# A helical minibinder against a VapC toxin

The site on this bacterial VapC family toxin, part of a type II toxin-antitoxin system, poses a mixed chemical problem. Nonpolar side chains on its strands lie among charged residues and loops with exposed backbone. A binder has to cover the nonpolar surface while replacing the hydrogen bonds that nearby polar groups would otherwise make with water.

The target sequence: MIALLDTSALIWALETSPRLSATARAVIEDASNVILVSVVSAWEIEIKKALGRLAIPDNLEETIEAAGFVKRLVTFGDVRHLATLPRHHKDPFDRMLVAQAIGEGIPLISSDPQIARYRIQVIW

The starting binder, 66 residues with three helices: QLDKAARDFFRALRRYARRIAVEQGDDSPETIRRIIKRFLRAIIAANPGGDTARARVARRVLEALQ

A model of the two together, with the target as the first chain:
Amino acid sequence: MIALLDTSALIWALETSPRLSATARAVIEDASNVILVSVVSAWEIEIKKALGRLAIPDNLEETIEAAGFVKRLVTFGDVRHLATLPRHHKDPFDRMLVAQAIGEGIPLISSDPQIARYRIQVIW
Amino acid sequence: QLDKAARDFFRALRRYARRIAVEQGDDSPETIRRIIKRFLRAIIAANPGGDTARARVARRVLEALQ
Repeated sequence: MIALLDTSALIWALETSPRLSATARAVIEDASNVILVSVVSAWEIEIKKALGRLAIPDNLEETIEAAGFVKRLVTFGDVRHLATLPRHHKDPFDRMLVAQAIGEGIPLISSDPQIARYRIQVIW
Repeated sequence: QLDKAARDFFRALRRYARRIAVEQGDDSPETIRRIIKRFLRAIIAANPGGDTARARVARRVLEALQ
């Protein structure tokens, strides 16, 4: 399958954190799956690092690729999907990740209970 | 030829590569194949020892495409 990581799931996957659910871990670790990482998550991570709220290695892109994840860029198609989303989230990063998952027709790997308010598939 | 995991990974990756190709205005088989190979090479280059299951899958798929 193809699945998109949210930012927290990405961080926990890279840290091998026990916060990653058994279900999410099984999907992420299955070598037959394509796991997408959005540049939106990389952008959010860099902001948190600059604020001193996150300690992630400086070579994030190489770490993502070493994990076997596939990078996903932001497109104008994503922006169009974003414009149609209900106002459930205030966080612009989370809203864009949801828009990308909707646009791809794929599940989002996320522990955020607010994601259930959208009509998308969630893995956790 | 390809095992199940490699076939499933290839199909998923090709689906994603096709969407990228459509957005670029060129969804020819050659463009889709080029995009797939770019992703495979990135995974392989990041794991030069081939020490992850996903990197080994990526190598098998790339070899089948060449």

All structures and outcomes here, whether gains, losses or ties, are computational predictions, not measurements. Each design makes two substitutions in the running best and is compared with it.

## Helix 1 and the target's strands

The first design combines F9→D and A46→R, and the calculation strongly disfavors it. Binder F9 lies against target S32, N33 and V34 and shares a backbone hydrogen bond with S32, while binder A46 touches target E65 and A66. The variant has no reliable placement on the target. Lost aromatic packing or crowding by arginine could each be responsible.

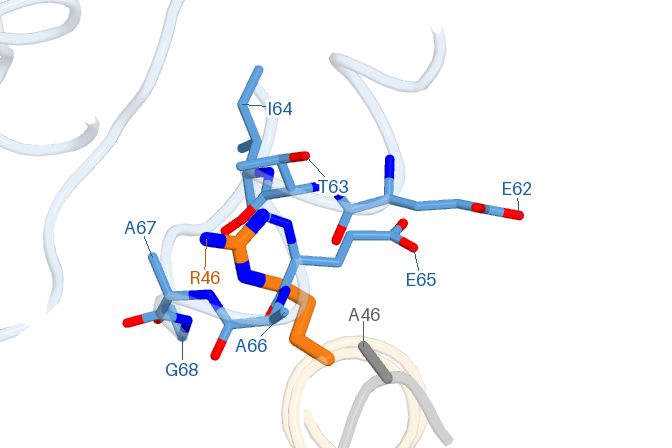
A46→R laid onto the earlier pose near target E62, E65 and A66, with the old side chain gray, the new one orange and target residues blue. Each close-up shows one of several predicted models, with close polar atoms joined by dashes; the text follows the consensus of the predictions, so the two can differ.

A12→M with R19→Q is expected to hurt badly. Methionine keeps alanine's contacts with target I2 and V34 and adds M1. Glutamine, however, only grazes target E104, where arginine makes a salt bridge. Binder R15 also loses its hydrogen bonds to the backbone of target E104 and G105, and binder E23 stops packing against target T75. The polar losses plausibly outweigh the added packing.

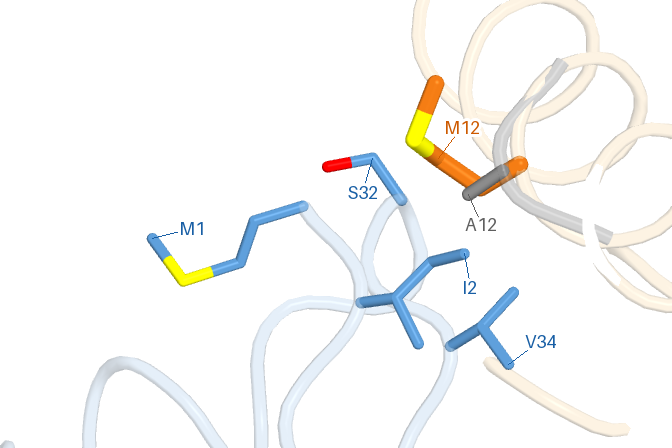
A12→M beside target M1, I2 and V34.

Pairing A5→S with A12→Y makes essentially no predicted difference. Binder position 5 only brushes target S32 in either form. Tyrosine retains target I2 and V34, packs against M1 and hydrogen-bonds to its backbone, while binder R19 loses its packing on target E104. Position 12 appears to have room for a large side chain, but the starting binder remains the running best.

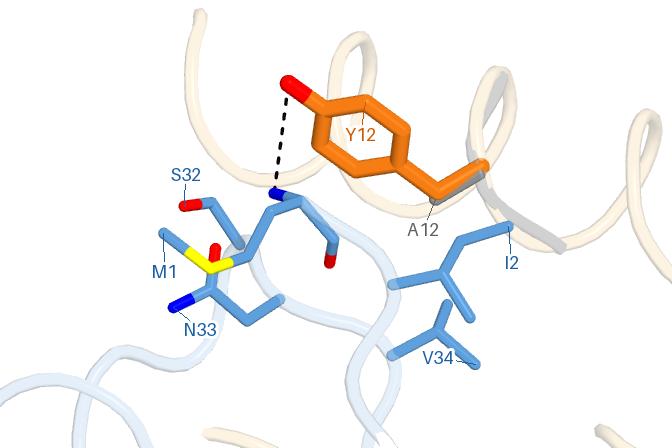
A12→Y beside target M1, I2, S32 and V34.

The calculation heavily disfavors R15→F together with Y16→D. Binder R15 rests on target I2 and hydrogen-bonds to the backbone of E104 and G105. Binder Y16 spans target L36, V70, R72 and E104 and hydrogen-bonds to the K71 backbone. No dependable complex emerges for the variant. Phenylalanine cannot donate arginine's hydrogen bonds, and aspartate puts a charge where a ring covers nonpolar surface, so both are plausible liabilities.

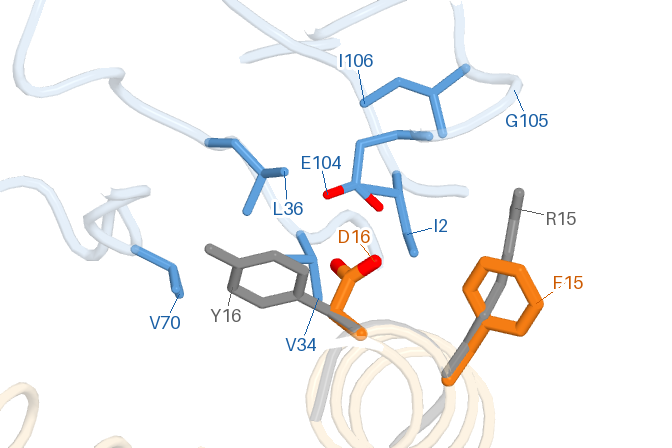
Y16→D and R15→F laid onto the earlier pose near target I2, L36, V70 and E104.

## The rim near target E104 and S32

R15→K plus R19→A is expected to hurt. Lysine keeps the positive charge and the contact with target I2, but loses the backbone hydrogen bonds, perhaps because it lacks arginine's broad array of donors. Alanine gives up the salt bridge and scarcely reaches target E104. Binder A12 also loses contact with target I2.

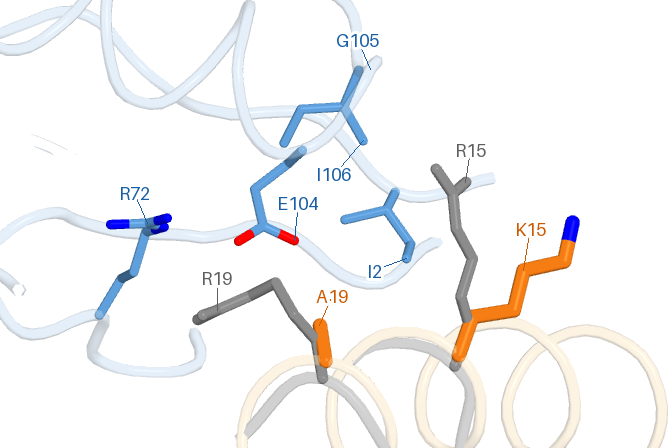
R15→K and R19→A near target I2, R72, E104 and G105.

With D8→R and G50→N, the prediction is about level. Arginine settles against target S32, which aspartate hardly reaches, and binder loop position 50 makes no lasting target contact before or after. Even a charge reversal seems to matter little at this edge, and neither substitution is kept.

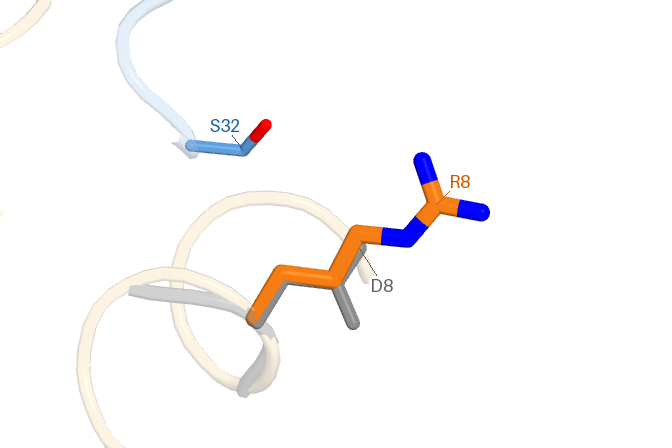
D8→R beside target S32.

Next, R15→E with N47→S is disfavored by the calculation. Neither new side chain holds a contact with the target. Glutamate loses arginine's packing and hydrogen bonds and may be repelled by target E104. Serine seems too short to reproduce asparagine's packing and backbone hydrogen bond at target A66. Binder R19 gains a hydrogen bond to the target E104 backbone and moves away from the like charge of target R72, apparently without making up the loss.

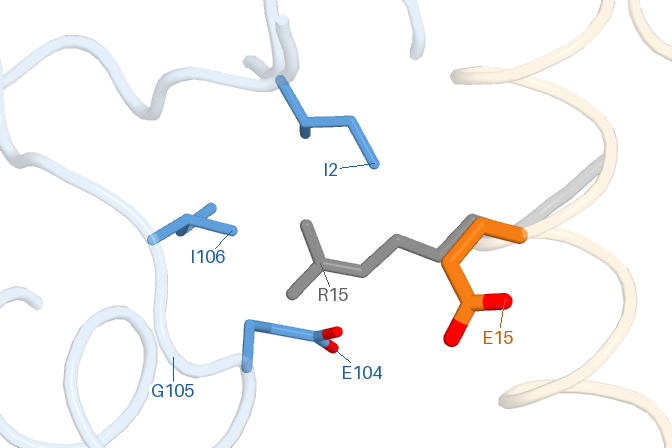
R15→E near target I2, E104 and G105.

## Binder positions 16 and 19 and their surroundings

A12→I and Y16→H together are expected to hurt severely. The model cannot place this variant with confidence, so its contacts are unknown. Histidine is smaller and more polar than tyrosine and may cover target L36 and V70 poorly. Isoleucine branches close to the backbone and could fit awkwardly against target I2 and V34, even though position 12 accepts a larger ring.

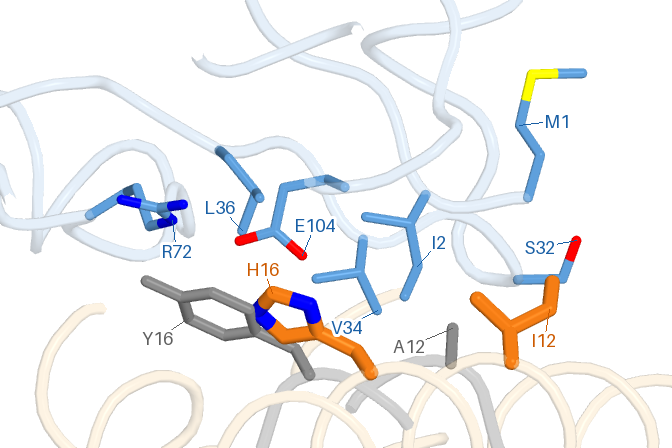
Y16→H and A12→I near target I2, V34, L36 and R72.

The calculation favors A6→S with I20→V. Neither binder position is in sustained contact with the target, before or after. Elsewhere, binder L13 now packs against target V34, and binder R19 gains a hydrogen bond to the target G103 backbone. A small adjustment in how helix 1 sits could be responsible, but the contacts do not show which substitution matters. Both carry forward in the new running best.

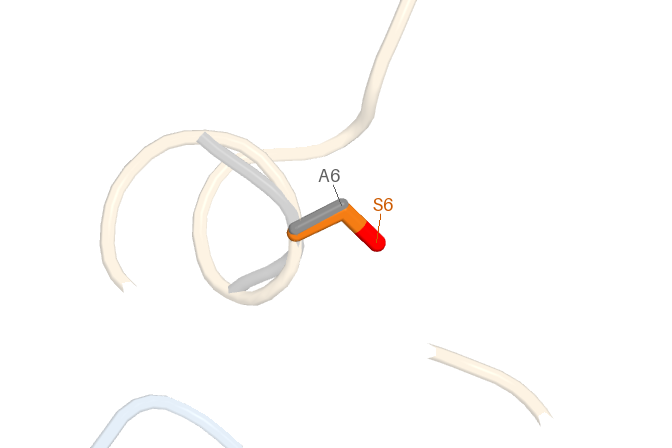
A6→S, with no target residue close enough to be drawn.

A large setback is predicted for R19→Y with V57→L. Tyrosine hydrogen-bonds to target R72 and packs against G103 and E104, but gives up the E104 salt bridge and the G103 hydrogen bond. Leucine rests on target A31, which valine only skims. Binder A12 gains target M1, while binder F9, I43 and A46 lose target N33, G68 and A66, respectively. Such scattered losses suggest that the added bulk shifts the binder.

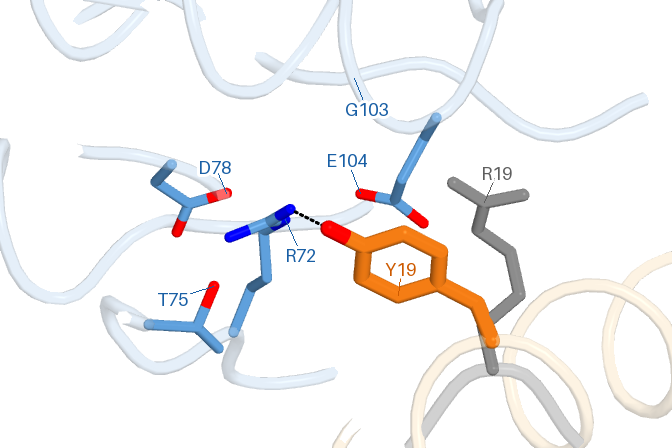
R19→Y among target R72, G103 and E104.

Y16→F combined with A46→F is strongly disfavored. At binder position 16, the ring still covers target L36, V70 and R72, but without its hydroxyl it loses E104. At position 46, phenylalanine adds target E62 to alanine's contacts with E65 and A66. The hydroxyl may matter, or a nonpolar ring may suit those glutamates poorly; this pair cannot separate the two.

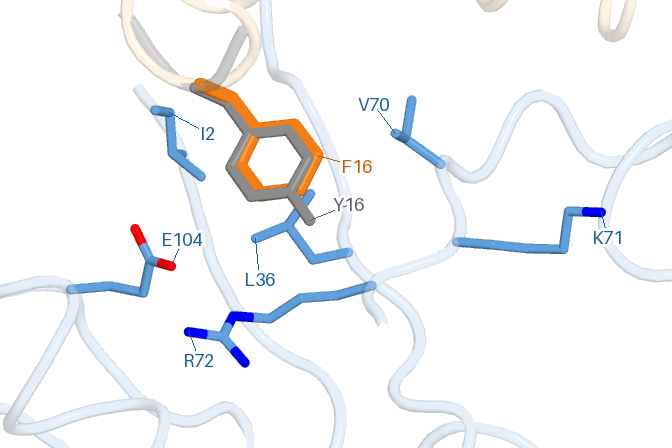
Y16→F near target L36, V70, R72 and E104.

Y16→W with V57→A is also expected to hurt greatly, and the variant finds no convincing position on the target. Binder V57 has only marginal contact with target A31, so suspicion falls on the larger ring, which may not fit tyrosine's place across target L36, V70 and R72. Alanine could also weaken the binder's own packing.

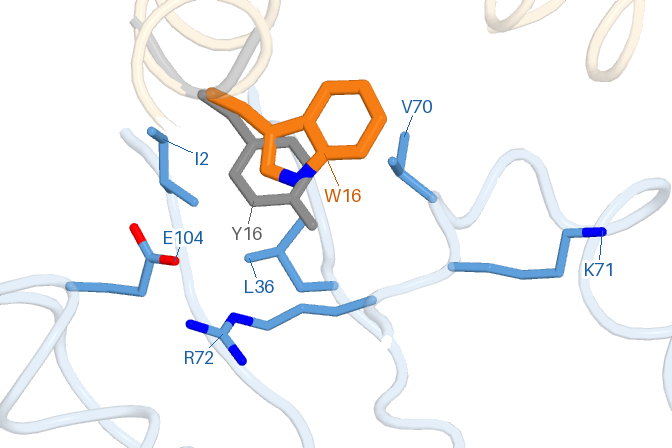
Y16→W laid onto the earlier pose near target L36, V70, R72 and E104.

## Around target V34 and V70

A12→K with F39→Q is expected to help. Where alanine touches only target V34 in the running best, lysine packs along M1, I2 and V34 and hydrogen-bonds to N33 and the S32 backbone. Glutamine preserves phenylalanine's packing on target V70 and adds a hydrogen bond to the K71 backbone. Binder L13 shifts from target V34 to V70, and binder R15 loses its bond to the target E104 backbone. Both new side chains offer a carbon stem for packing and a polar tip, which plausibly explains their joint benefit. This design becomes the running best.

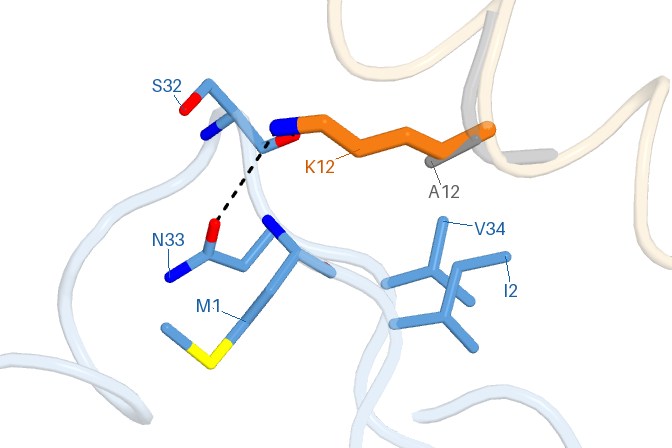
A12→K beside target M1, I2, S32, N33 and V34.

The calculation weighs heavily against L13→A with R54→H. Alanine loses target V70 and merely grazes V34. Binder R54 hydrogen-bonds to the backbone of target I28, D30 and N33; histidine keeps only the I28 bond, though it still packs against A31 and G68 and adds E29. Binder V57 gains target A31, but binder Q39 loses its bond to target K71. Both shorter side chains probably leave useful interactions out of reach.

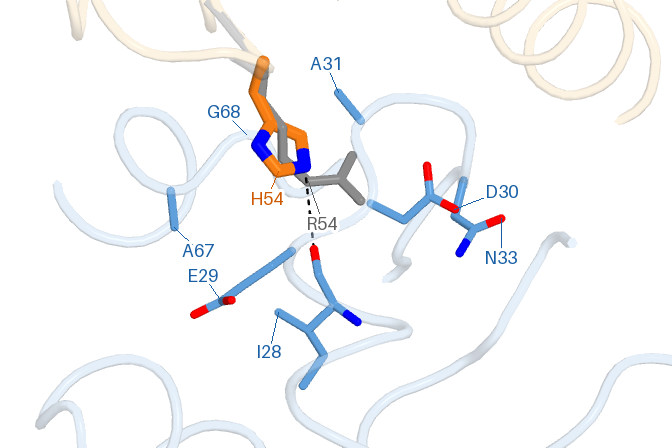
R54→H near target I28, D30, A31 and N33.

L13→F with E23→P is expected to do substantial harm. Phenylalanine keeps leucine's contact with target V70. Proline loses glutamate's packing and hydrogen bond with target T75, along with its bond to the G77 backbone. Binder K12, R15 and Y16 also lose target V34, I2 and V70, respectively. Proline has no backbone NH and may distort helix 1, which would account for these distant losses.

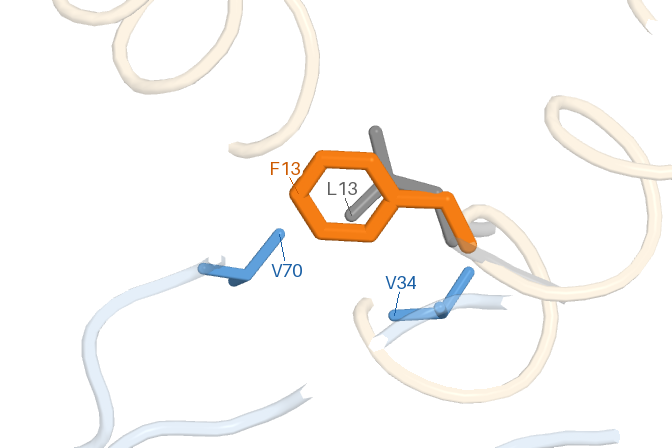
L13→F beside target V34 and V70.

When L13→F is paired with R19→T, the predicted result is essentially unchanged. Phenylalanine again rests on target V70. Threonine gives up the salt bridge and the target G103 bond, but hydrogen-bonds to E104 and avoids arginine's closeness to target R72. Binder Q39 gains packing against target K71. The salt bridge thus seems replaceable in this setting, and the tie points to proline as the likelier problem in the previous design. Neither substitution is kept.

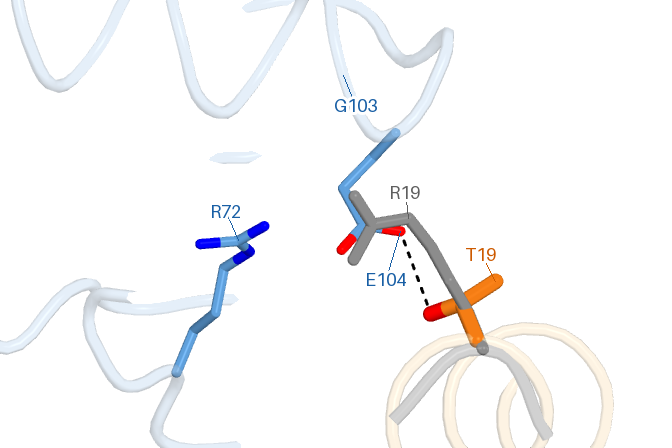
R19→T near target R72, G103 and E104.

## What the target asks of a binder

The best design overall carries A6→S, A12→K, I20→V and F39→Q. The calculation strongly favors it over the start and models its interface with confidence.

Its sequence: QLDKASRDFFRKLRRYARRVAVEQGDDSPETIRRIIKRQLRAIIAANPGGDTARARVARRVLEALQ

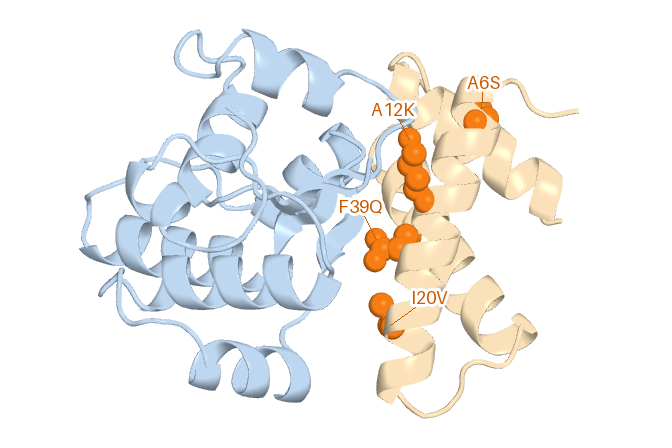
The whole final complex, with the target pale blue, the binder pale orange and side chains that differ from the start as orange spheres.

The predictions favor an aromatic and nonpolar center, with binder F9 against target S32 to V34, L13 or phenylalanine against target V70, and Y16 across target L36, V70 and R72. Every design that replaces Y16 fares much worse, although each carries a second substitution. On helix 2, binder A42, I43 and A46 rest on the target stretch from E65 to G68.

Around that center, the predictions favor side chains that both pack and hydrogen-bond, often to the target's backbone. These are binder K12 at target S32 and N33, Q39 at target K71, E23 at target T75 and G77, N47 at target A66, and R54 at target I28, D30 and N33. Arginine remains the preferred choice at binder position 15, over target I2. Position 19 appears to need a polar interaction with target E104, which arginine or threonine can supply.

Since substitutions come in pairs, the cautions are inferences too. The predictions argue against negative charge at binder positions 9, 15 and 16, bulk at 46, shorter side chains at 13, 47 and 54, and proline in helix 1.